# Fitting a helical minibinder to an ABC transporter ATP-binding protein

A protein surface that mixes oily side chains with charges and exposed backbone poses a chemical problem: a binder must cover the nonpolar parts without leaving buried polar groups short of partners. The target here, an ABC transporter ATP-binding protein from Erysipelothrix, presented such a surface. All structures and binding effects were computed rather than measured.

Target sequence: MKSILKLENMDFSYSKNNILESVSFAIDEGDFVALTGANGSGKSTLLKVILGFEKAQSGTVTLLDEPIDAFSQFDDIGYVPQGGLLGVADFPATSLEIVMLRLSKGSFFNFYNKSRKKRALEALERVGMEAYASEMINNLSGGQLQRVLIARELIVEPKVLFLDEPTNGLDQEAIRNLYQLLEKLNQDQKMTIVMVTHNLDHDVQKINRIFEVKDRKVQEVKTHV

Starting minibinder, 63 residues: MTKKEVYDENYDLGLLVLLMFSKFMELLKEGAPKKEVKQAFDDFIEAANFFKRQVEESLKRLN

Structure prediction before any mutation:
Amino acid sequence: MKSILKLENMDFSYSKNNILESVSFAIDEGDFVALTGANGSGKSTLLKVILGFEKAQSGTVTLLDEPIDAFSQFDDIGYVPQGGLLGVADFPATSLEIVMLRLSKGSFFNFYNKSRKKRALEALERVGMEAYASEMINNLSGGQLQRVLIARELIVEPKVLFLDEPTNGLDQEAIRNLYQLLEKLNQDQKMTIVMVTHNLDHDVQKINRIFEVKDRKVQEVKTHV
Amino acid sequence: MTKKEVYDENYDLGLLVLLMFSKFMELLKEGAPKKEVKQAFDDFIEAANFFKRQVEESLKRLN
């Protein structure tokens, strides 16, 4: 199995407050991973360190065979933050426009064209939201918005998808539907999925590795067969 | 929120406003039906006004 993420002896603190100590683990291509822990355990902080939004005090973080400090493969990763990328659910934009935003980096002159529209519609179709392409995002349910945010990241065909608390605020049916989507992405496309969550008591049969963030450490939890 | 996070969020909103303006310009170039052109312009203006309010509010949080 080819490693996609590796942490070696990673330490992180905010000022004088130690958050993570001597963290070492690896995630392989095709894994469907849950990073679990109580609220305040440091699991979202761990994800920020993994993605280079926070800098580790010591140790190494390697993503897609590159040190995170010099990482350049941004189109090979997808990231769905807690609360969405924009942080403003009332922004008057359609699902299609939100998805197309992912393609706007690097140029002001061809933001909207038929080719990019087609790619965005295809991404929405992959998450079952093609019928809502013209729908304003403030009219979507939390589960529907989550699917649109996933589609936005899928448009670049990532090798790994990171999700931060993607089930938060969803009812049980929406949670099940989200997990079915993530399982399909993992199985059909061999996409590596890394999900931060504090709650794994729902029916998710295809998560193959679980890591617990507790007492400033990260340990893999054994699953019974 | 950090200063970087506030600026990054507003940058993305600005890109979205520009995308909606780009849609309006494409419809003009293609000679699209008058109703579609007007709607795309009105949508752009609404988004720009929302963005303006968000920028103003974000800058207050950095005081």

Binder helix 2 made most of the starting interface, running from target L86 and F91 to target F111 and Y112. Helix 3 added contacts around target P92. Each design was made from, and compared with, the best design so far, called the template.

## The middle of helix 2

The first design combined L19I, S22D and K23E. Binder L19 had rested against target E97, M100, F111 and Y112, while S22 hydrogen-bonded to the backbone of target Y112 and K23 leaned on that residue. Together, the substitutions were expected to leave affinity about intact, so the template was kept.

I19 shifted toward target L101 and S104, D22 preserved the hydrogen bond, and E23 approached the like charge of target E97. A new salt bridge from binder D12 to target K105 may have offset that repulsion.

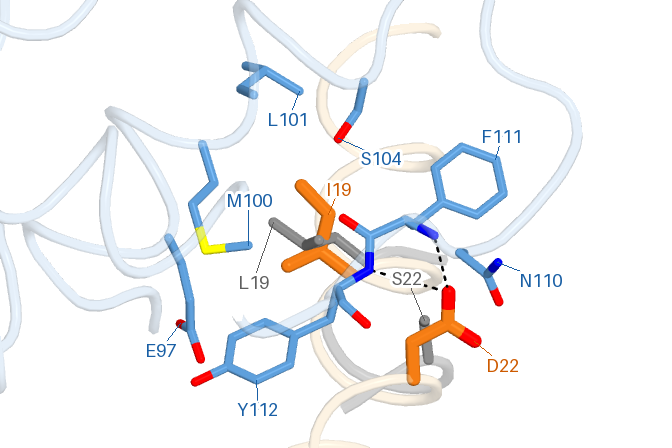
L19I and S22D near target E97, M100, F111 and Y112, with old side chains gray, new ones orange and target residues blue. Throughout, dashed lines are the polar contacts of just the one model drawn; a bond that most other predictions lack is treated as absent in the text.

M20R replaced a methionine that only grazed target P92 and E97. The prediction put binding far up, and this design became the template.

R20 formed a salt bridge with target E97 and a hydrogen bond to the backbone of target P92. Arginine carries several hydrogen-bond donors on a long, positively charged side chain, which probably let it satisfy both groups at once.

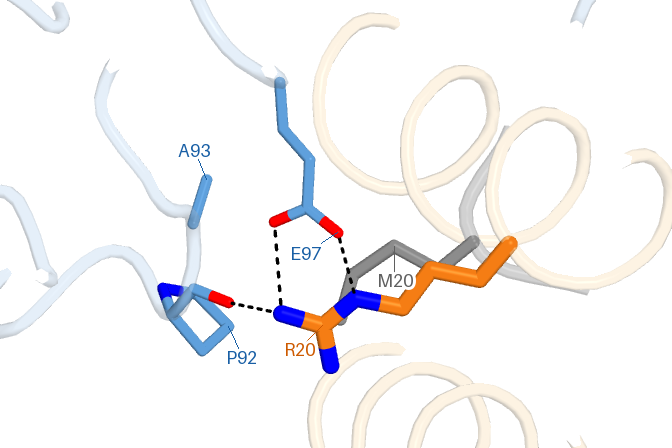
M20R beside target P92, A93 and E97.

L18G, E26I and E30R came next. Binder L18 had lain against target F108 and F111, while E26 and E30 brushed target Y112 and K114, respectively. When these entered the template, predicted binding weakened, and they were dropped.

I26 settled against target Y112, but G18 scarcely reached target F108, and R30 sat near the positive target K114. Lost packing, a less stable helix and charge repulsion could each have contributed.

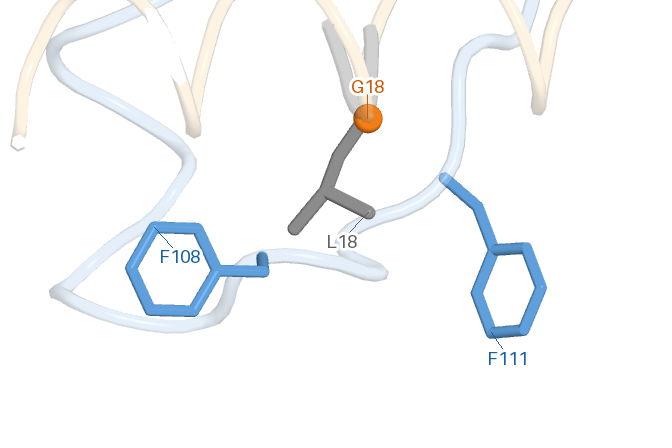
L18G beside target F108 and F111.

Another design carried E9V, D12W and L15E. Binder E9 had contacted target V88, D12 had touched target F91 and paired with R152, and L15 had met target S104 and F111. The set was expected to leave affinity much the same and was not adopted.

V9 reached target F91, W12 spread over target L85, F91, I98 and R152, and E15 hydrogen-bonded to target S104. The added contact may simply have repaid the lost salt bridge.

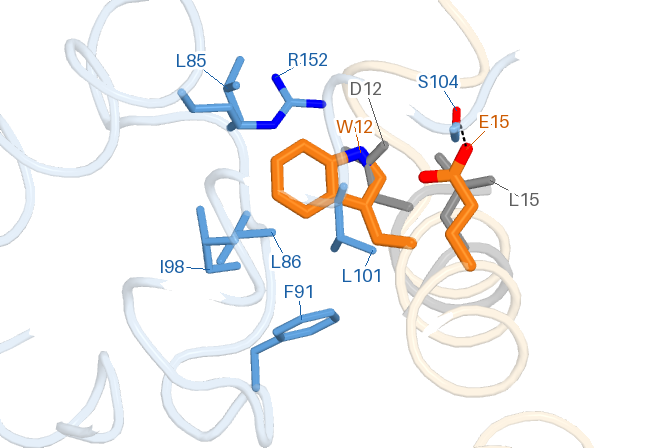
D12W and L15E among target L85, F91, I98, S104 and R152.

L16F, E30A and F50M spanned two helices. Binder L16 had sat on target P92, A93 and E97, E30 had skimmed target K114, and F50 had covered target V88 and P92. The computed call was that binding went down, and the template stood.

F16 added target F91, M50 exchanged target V88 for D90, and A30 made no lasting contact. Binder E9 and D12 also lost packing, suggesting that the larger ring disturbed the helix's seating, though its effect was not isolated.

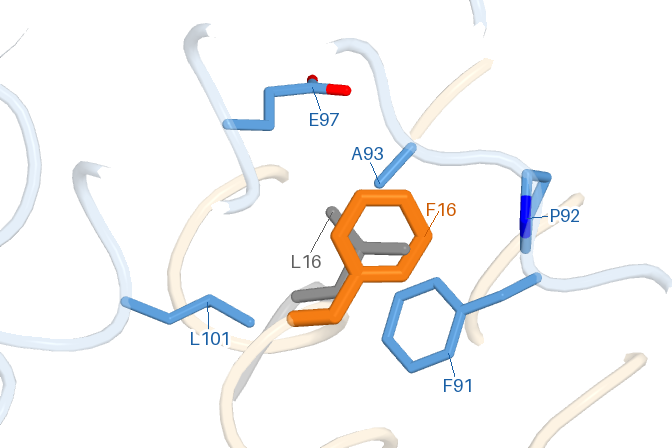
L16F near target F91, P92, A93 and E97.

## The aromatic loop and its neighboring helix

S22A removed the hydroxyl from a serine that had hydrogen-bonded to the backbone of target F111 and Y112. With it in the template, modelled binding weakened, so serine stayed.

A22 made only glancing contact with the target loop. Although binder F21 gained contact with target F108, this apparently could not replace the hydrogen bonds. The aspartate tolerated earlier had retained a bond to this backbone.

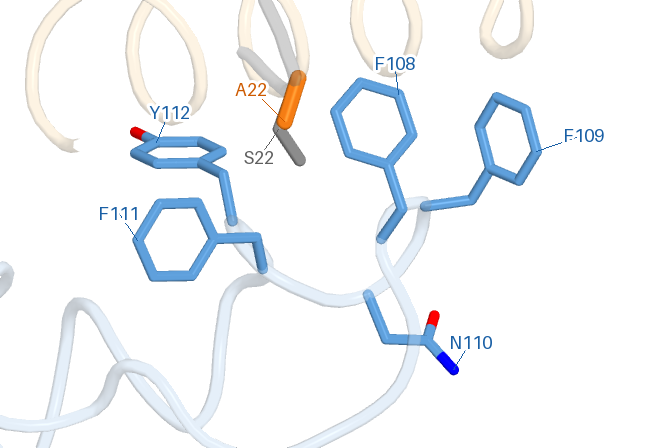
S22A beside the target loop from F108 to Y112.

L19K changed the leucine nestled among target E97, M100, L101, F111 and Y112. This substitution was expected to lower affinity sharply and was discarded.

No reliable bound arrangement emerged, so the lysine's contacts were unknown. A likely cause was the cost of stripping water from a charge in a mostly hydrophobic pocket, even with target E97 nearby.

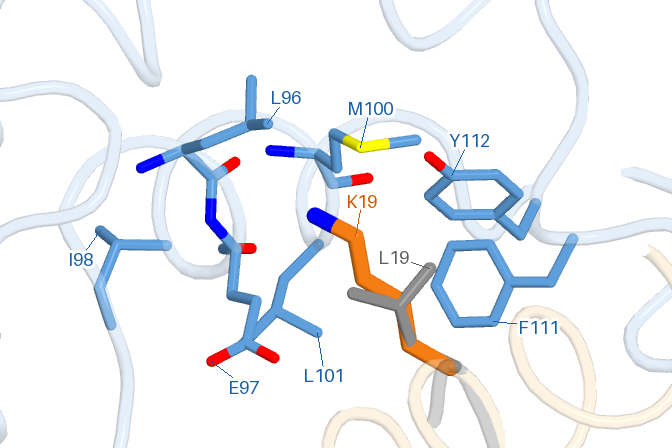
L19K laid onto the template's pose, among target E97, M100, L101, F111 and Y112.

R20S, S22A and E26Y were tried together. Binder R20 had held target E97 and the P92 backbone, S22 had bonded to the target loop's backbone, and E26 had lightly met target Y112. The prediction had binding far down, and none was kept.

The binder shifted. S20 had no stable partner, A22 touched target F108, and Y26 lay against target Y112 and N113. Losing both polar anchors probably outweighed this packing, consistent with the single substitutions at positions 20 and 22.

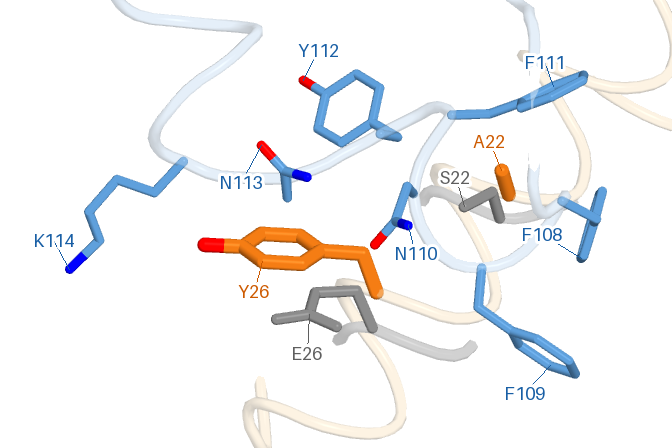
S22A and E26Y near target F108, F111, Y112 and N113.

The next design joined Y11M, L15M and L19W. Binder Y11 had lacked a consistent contact, L15 had touched target S104 and F111, and L19 had filled its pocket. Once these were introduced, predicted binding weakened greatly, and the template was retained.

Both methionines reached target F108. W19 contacted target M100, Y112 and R116 but no longer E97, L101 or F111. Tryptophan may have been too large for the pocket, although the methionines could have shared the blame.

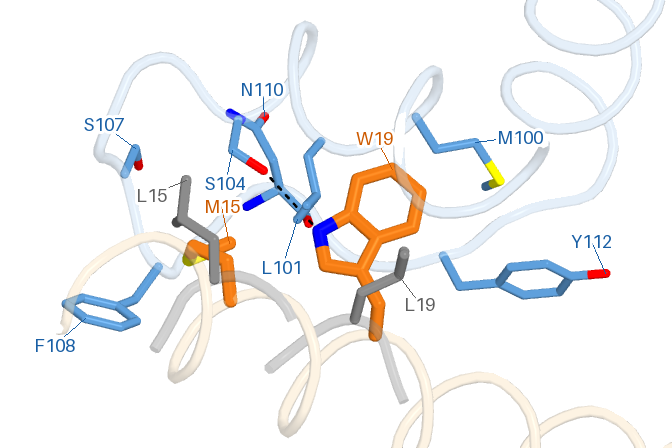
L19W and L15M among target M100, L101, S104, F108 and Y112.

## The patch around target F91

L13P altered a leucine lying against target V88, F91 and P92. It was expected to lower affinity and was not carried forward.

Of those partners, P13 kept only target F91, and the binder moved on the surface. Proline lacks the backbone amide hydrogen that helps hold a helix together, so distortion of helix 2 was a plausible cause.

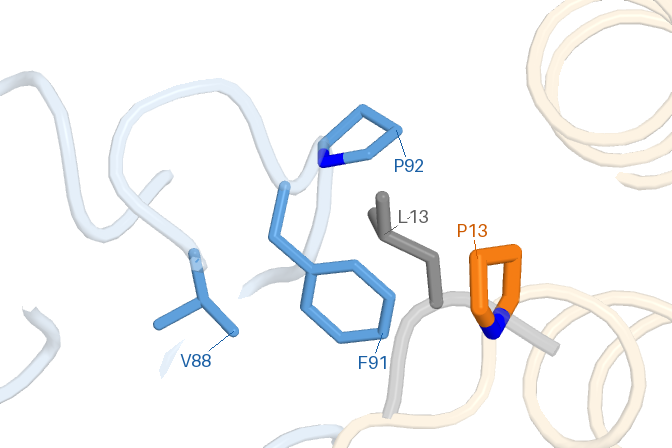
L13P beside target V88, F91 and P92.

D12E, L16R and L19M followed. Binder D12 had paired with target R152, L16 had covered target P92, A93 and E97, and L19 had occupied the pocket beside target M100. Here the computed call was down for binding, and the template remained.

M19 kept all of leucine's partners. E12 lost the salt bridge and touched target L86, while R16 turned toward target L85, F91 and I98 and bonded to the L86 backbone. Binder R20 lost its backbone hydrogen bond, which may explain part of the decline.

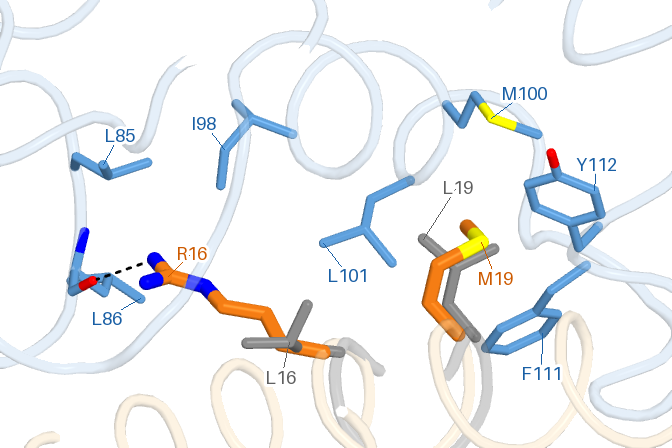
L19M and L16R among target L85, L86, I98, M100 and F111.

D12L, L15E and L18I changed the aspartate paired with target R152 and two leucines that had both touched target F111. When they were placed in the template, modelled binding was essentially unchanged, and they were set aside.

L12 lay against target L85 and F91, E15 retained only target S104, and I18 still met target F108 and F111. As with tryptophan, hydrophobic contact at position 12 seemed able to stand in for the salt bridge.

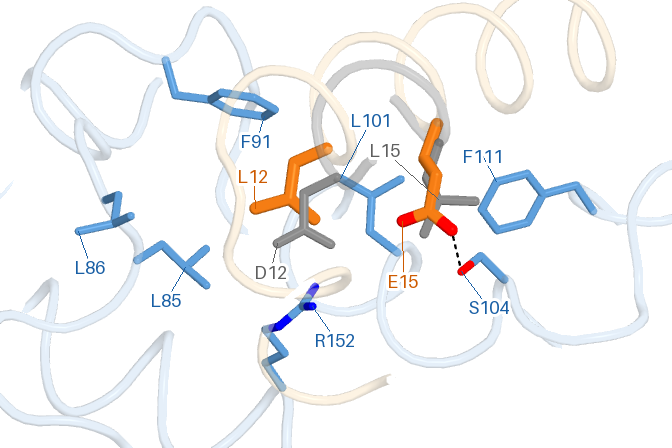
D12L and L15E near target L85, F91, S104, F111 and R152.

## Helix 1 and the flanks of helix 2

K3Y replaced a helix 1 lysine that had no persistent contact with the target. The substitution was expected to raise affinity, and it joined M20R in the template.

Y3 had no persistent contact either. Elsewhere, binder E26 gained contact with target Y112, and binder E9 lost target V88. These changes did not explain the gain.

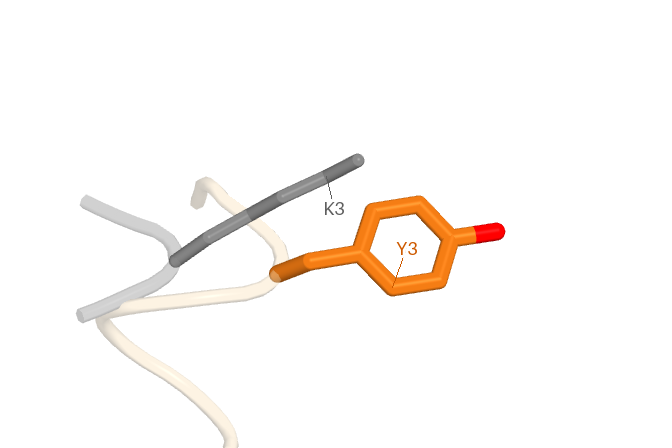
K3Y, with no target residue close enough to be drawn.

E9I, Y11F and E30Q were then combined. Binder E9 had grazed target L86 and V88, Y11 had brushed target S104, and E30 formed a salt bridge with target K114 in this template. The prediction put binding down, so the set was dropped.

I9 settled onto target L86 and V88, whereas F11 and Q30 held no regular contact. The lost salt bridge may have cost more than the isoleucine supplied.

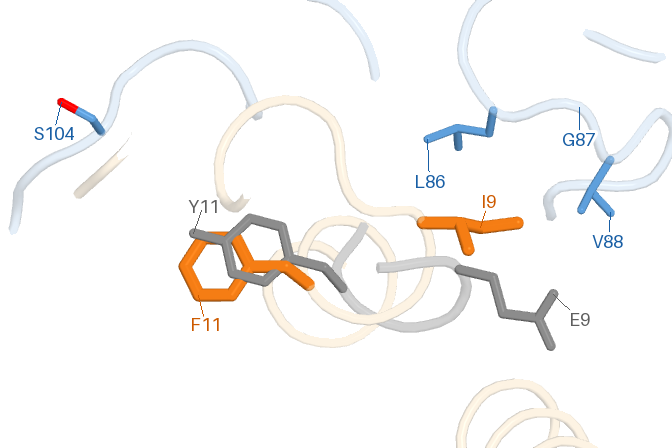
E9I and Y11F near target L86, G87, V88 and S104.

Another design brought together Y3L, D12I and L18E. Binder Y3 had stood clear of the target, D12 had engaged target F91 and R152, and L18 had rested on target F111. With these introduced, predicted binding improved, and all three passed into the template.

L3 nestled among target L51, F53, F71, F74 and I77, and binder M1, K4 and V6 gained contacts on the same patch. I12 touched target L85, and E18 lay along target F108 and F111. The hydrophobic foothold for helix 1 was a likely contributor, though this design alone could not separate the substitutions.

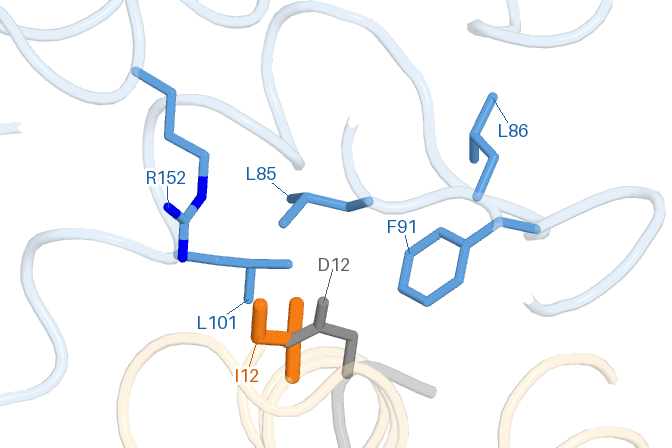
D12I near target L85, L86, F91, L101 and R152.

L3Q changed only the leucine within that hydrophobic cluster. It was expected to lower affinity, and leucine was retained.

Q3 reached just target F53 and F74, and binder M1 and V6 slipped off target F74. Glutamine is close to leucine in size but ends in a polar amide, so the result suggested that nonpolar character mattered at this position.

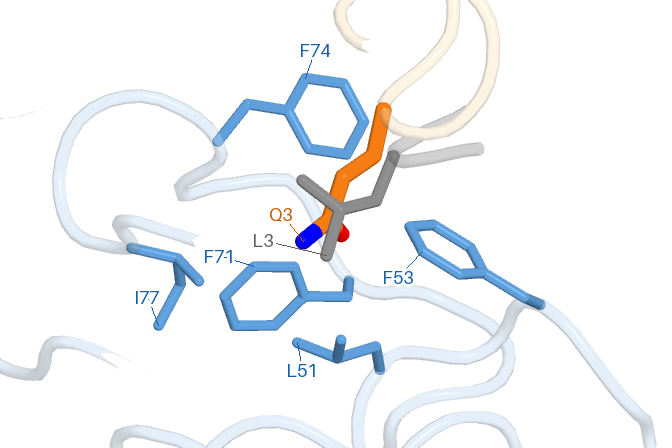
L3Q among target L51, F53, F71, F74 and I77.

Y11K, L15E and N49E each introduced a charge. Binder Y11 had skimmed target S104, L15 had lain against target S104 and F111, and N49 had no regular partner. The computed call had binding far down, and the template was kept.

K11 and E49 found no stable contact, E15 only grazed target L101 and F111, and binder L3 lost target L51 and F53. L15E had appeared in two designs with little net effect, so the cause may have lain in its companions or in a poorer fit to this template.

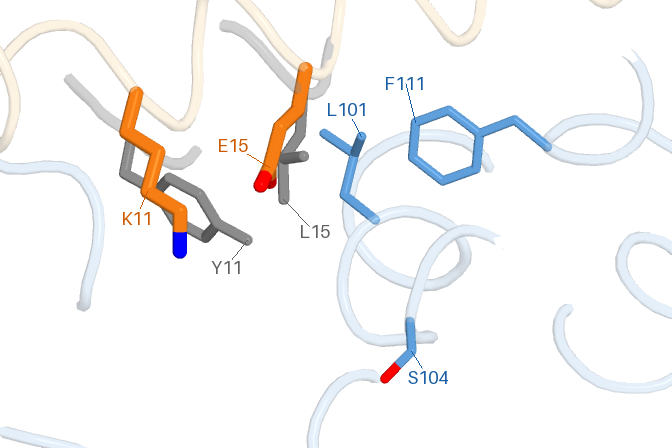
L15E and Y11K near target L101, S104 and F111.

L13R replaced the leucine touching target F91 and P92. When it entered the template, modelled binding was left about the same, and it was not adopted.

R13 kept contact with target F91, while binder Y11 gained a hydrogen bond to target S104 and binder S22 gained one to the target F111 backbone. Unlike proline, arginine suits a helix, and its hydrocarbon stem probably replaced some of leucine's packing.

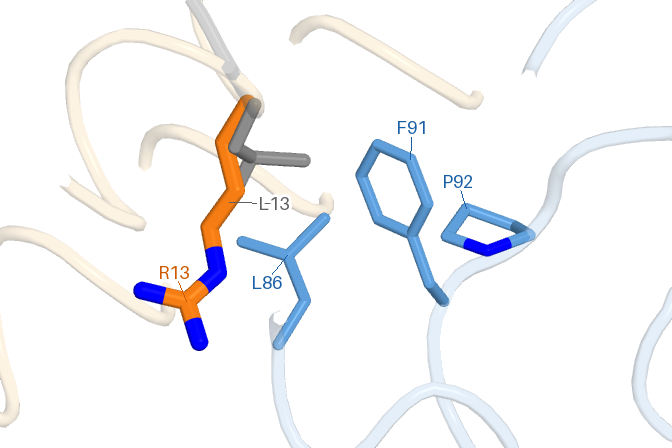
L13R beside target L86, F91 and P92.

## The whole interface

The best design overall carried K3L, D12I, L18E and M20R relative to the start. It was predicted to bind far better than the starting design, and its interface was modelled with confidence.

Final sequence: MTLKEVYDENYILGLLVELRFSKFMELLKEGAPKKEVKQAFDDFIEAANFFKRQVEESLKRLN

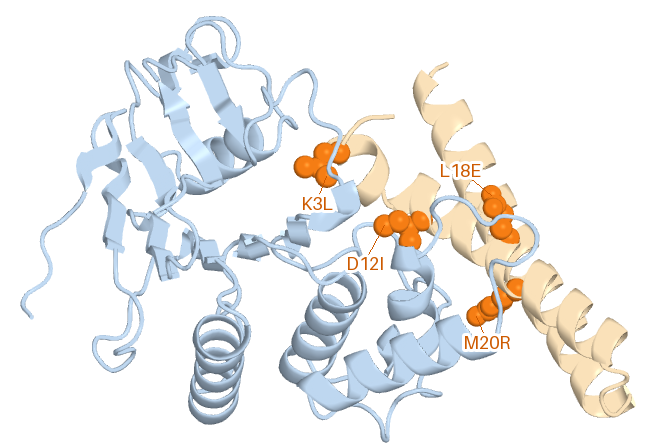
The final complex, with the target pale blue, the binder pale orange and side chains that differ from the start as orange spheres.

The predictions favored a hydrophobic center held between polar anchors. At binder position 19, they favored a medium-sized nonpolar side chain, such as leucine, against target M100, L101, F111 and Y112. Position 20 called for arginine to engage target E97 and the P92 backbone, and position 22 for a small side chain able to hydrogen-bond to the target Y112 backbone.

A second foothold came from leucine at binder position 3, set into the cluster around target F53 and F74. Nearby, binder Y7 hydrogen-bonded to target R102, E153 and the Y79 backbone, although it was never varied. Binder L16 and F50 covered target P92. Positions 12, 13 and 18 appeared more permissive, accommodating hydrophobic residues at 12, arginine at 13, and isoleucine or glutamate at 18, mostly in combination with other substitutions.

The predictions disfavored lysine at 19, glutamine in place of leucine at 3, proline at 13, and removal of either polar anchor. With less certainty, because other substitutions came with them, they also argued against tryptophan at 19, larger residues at 16, glycine at 18, and replacing binder E30 near target K114.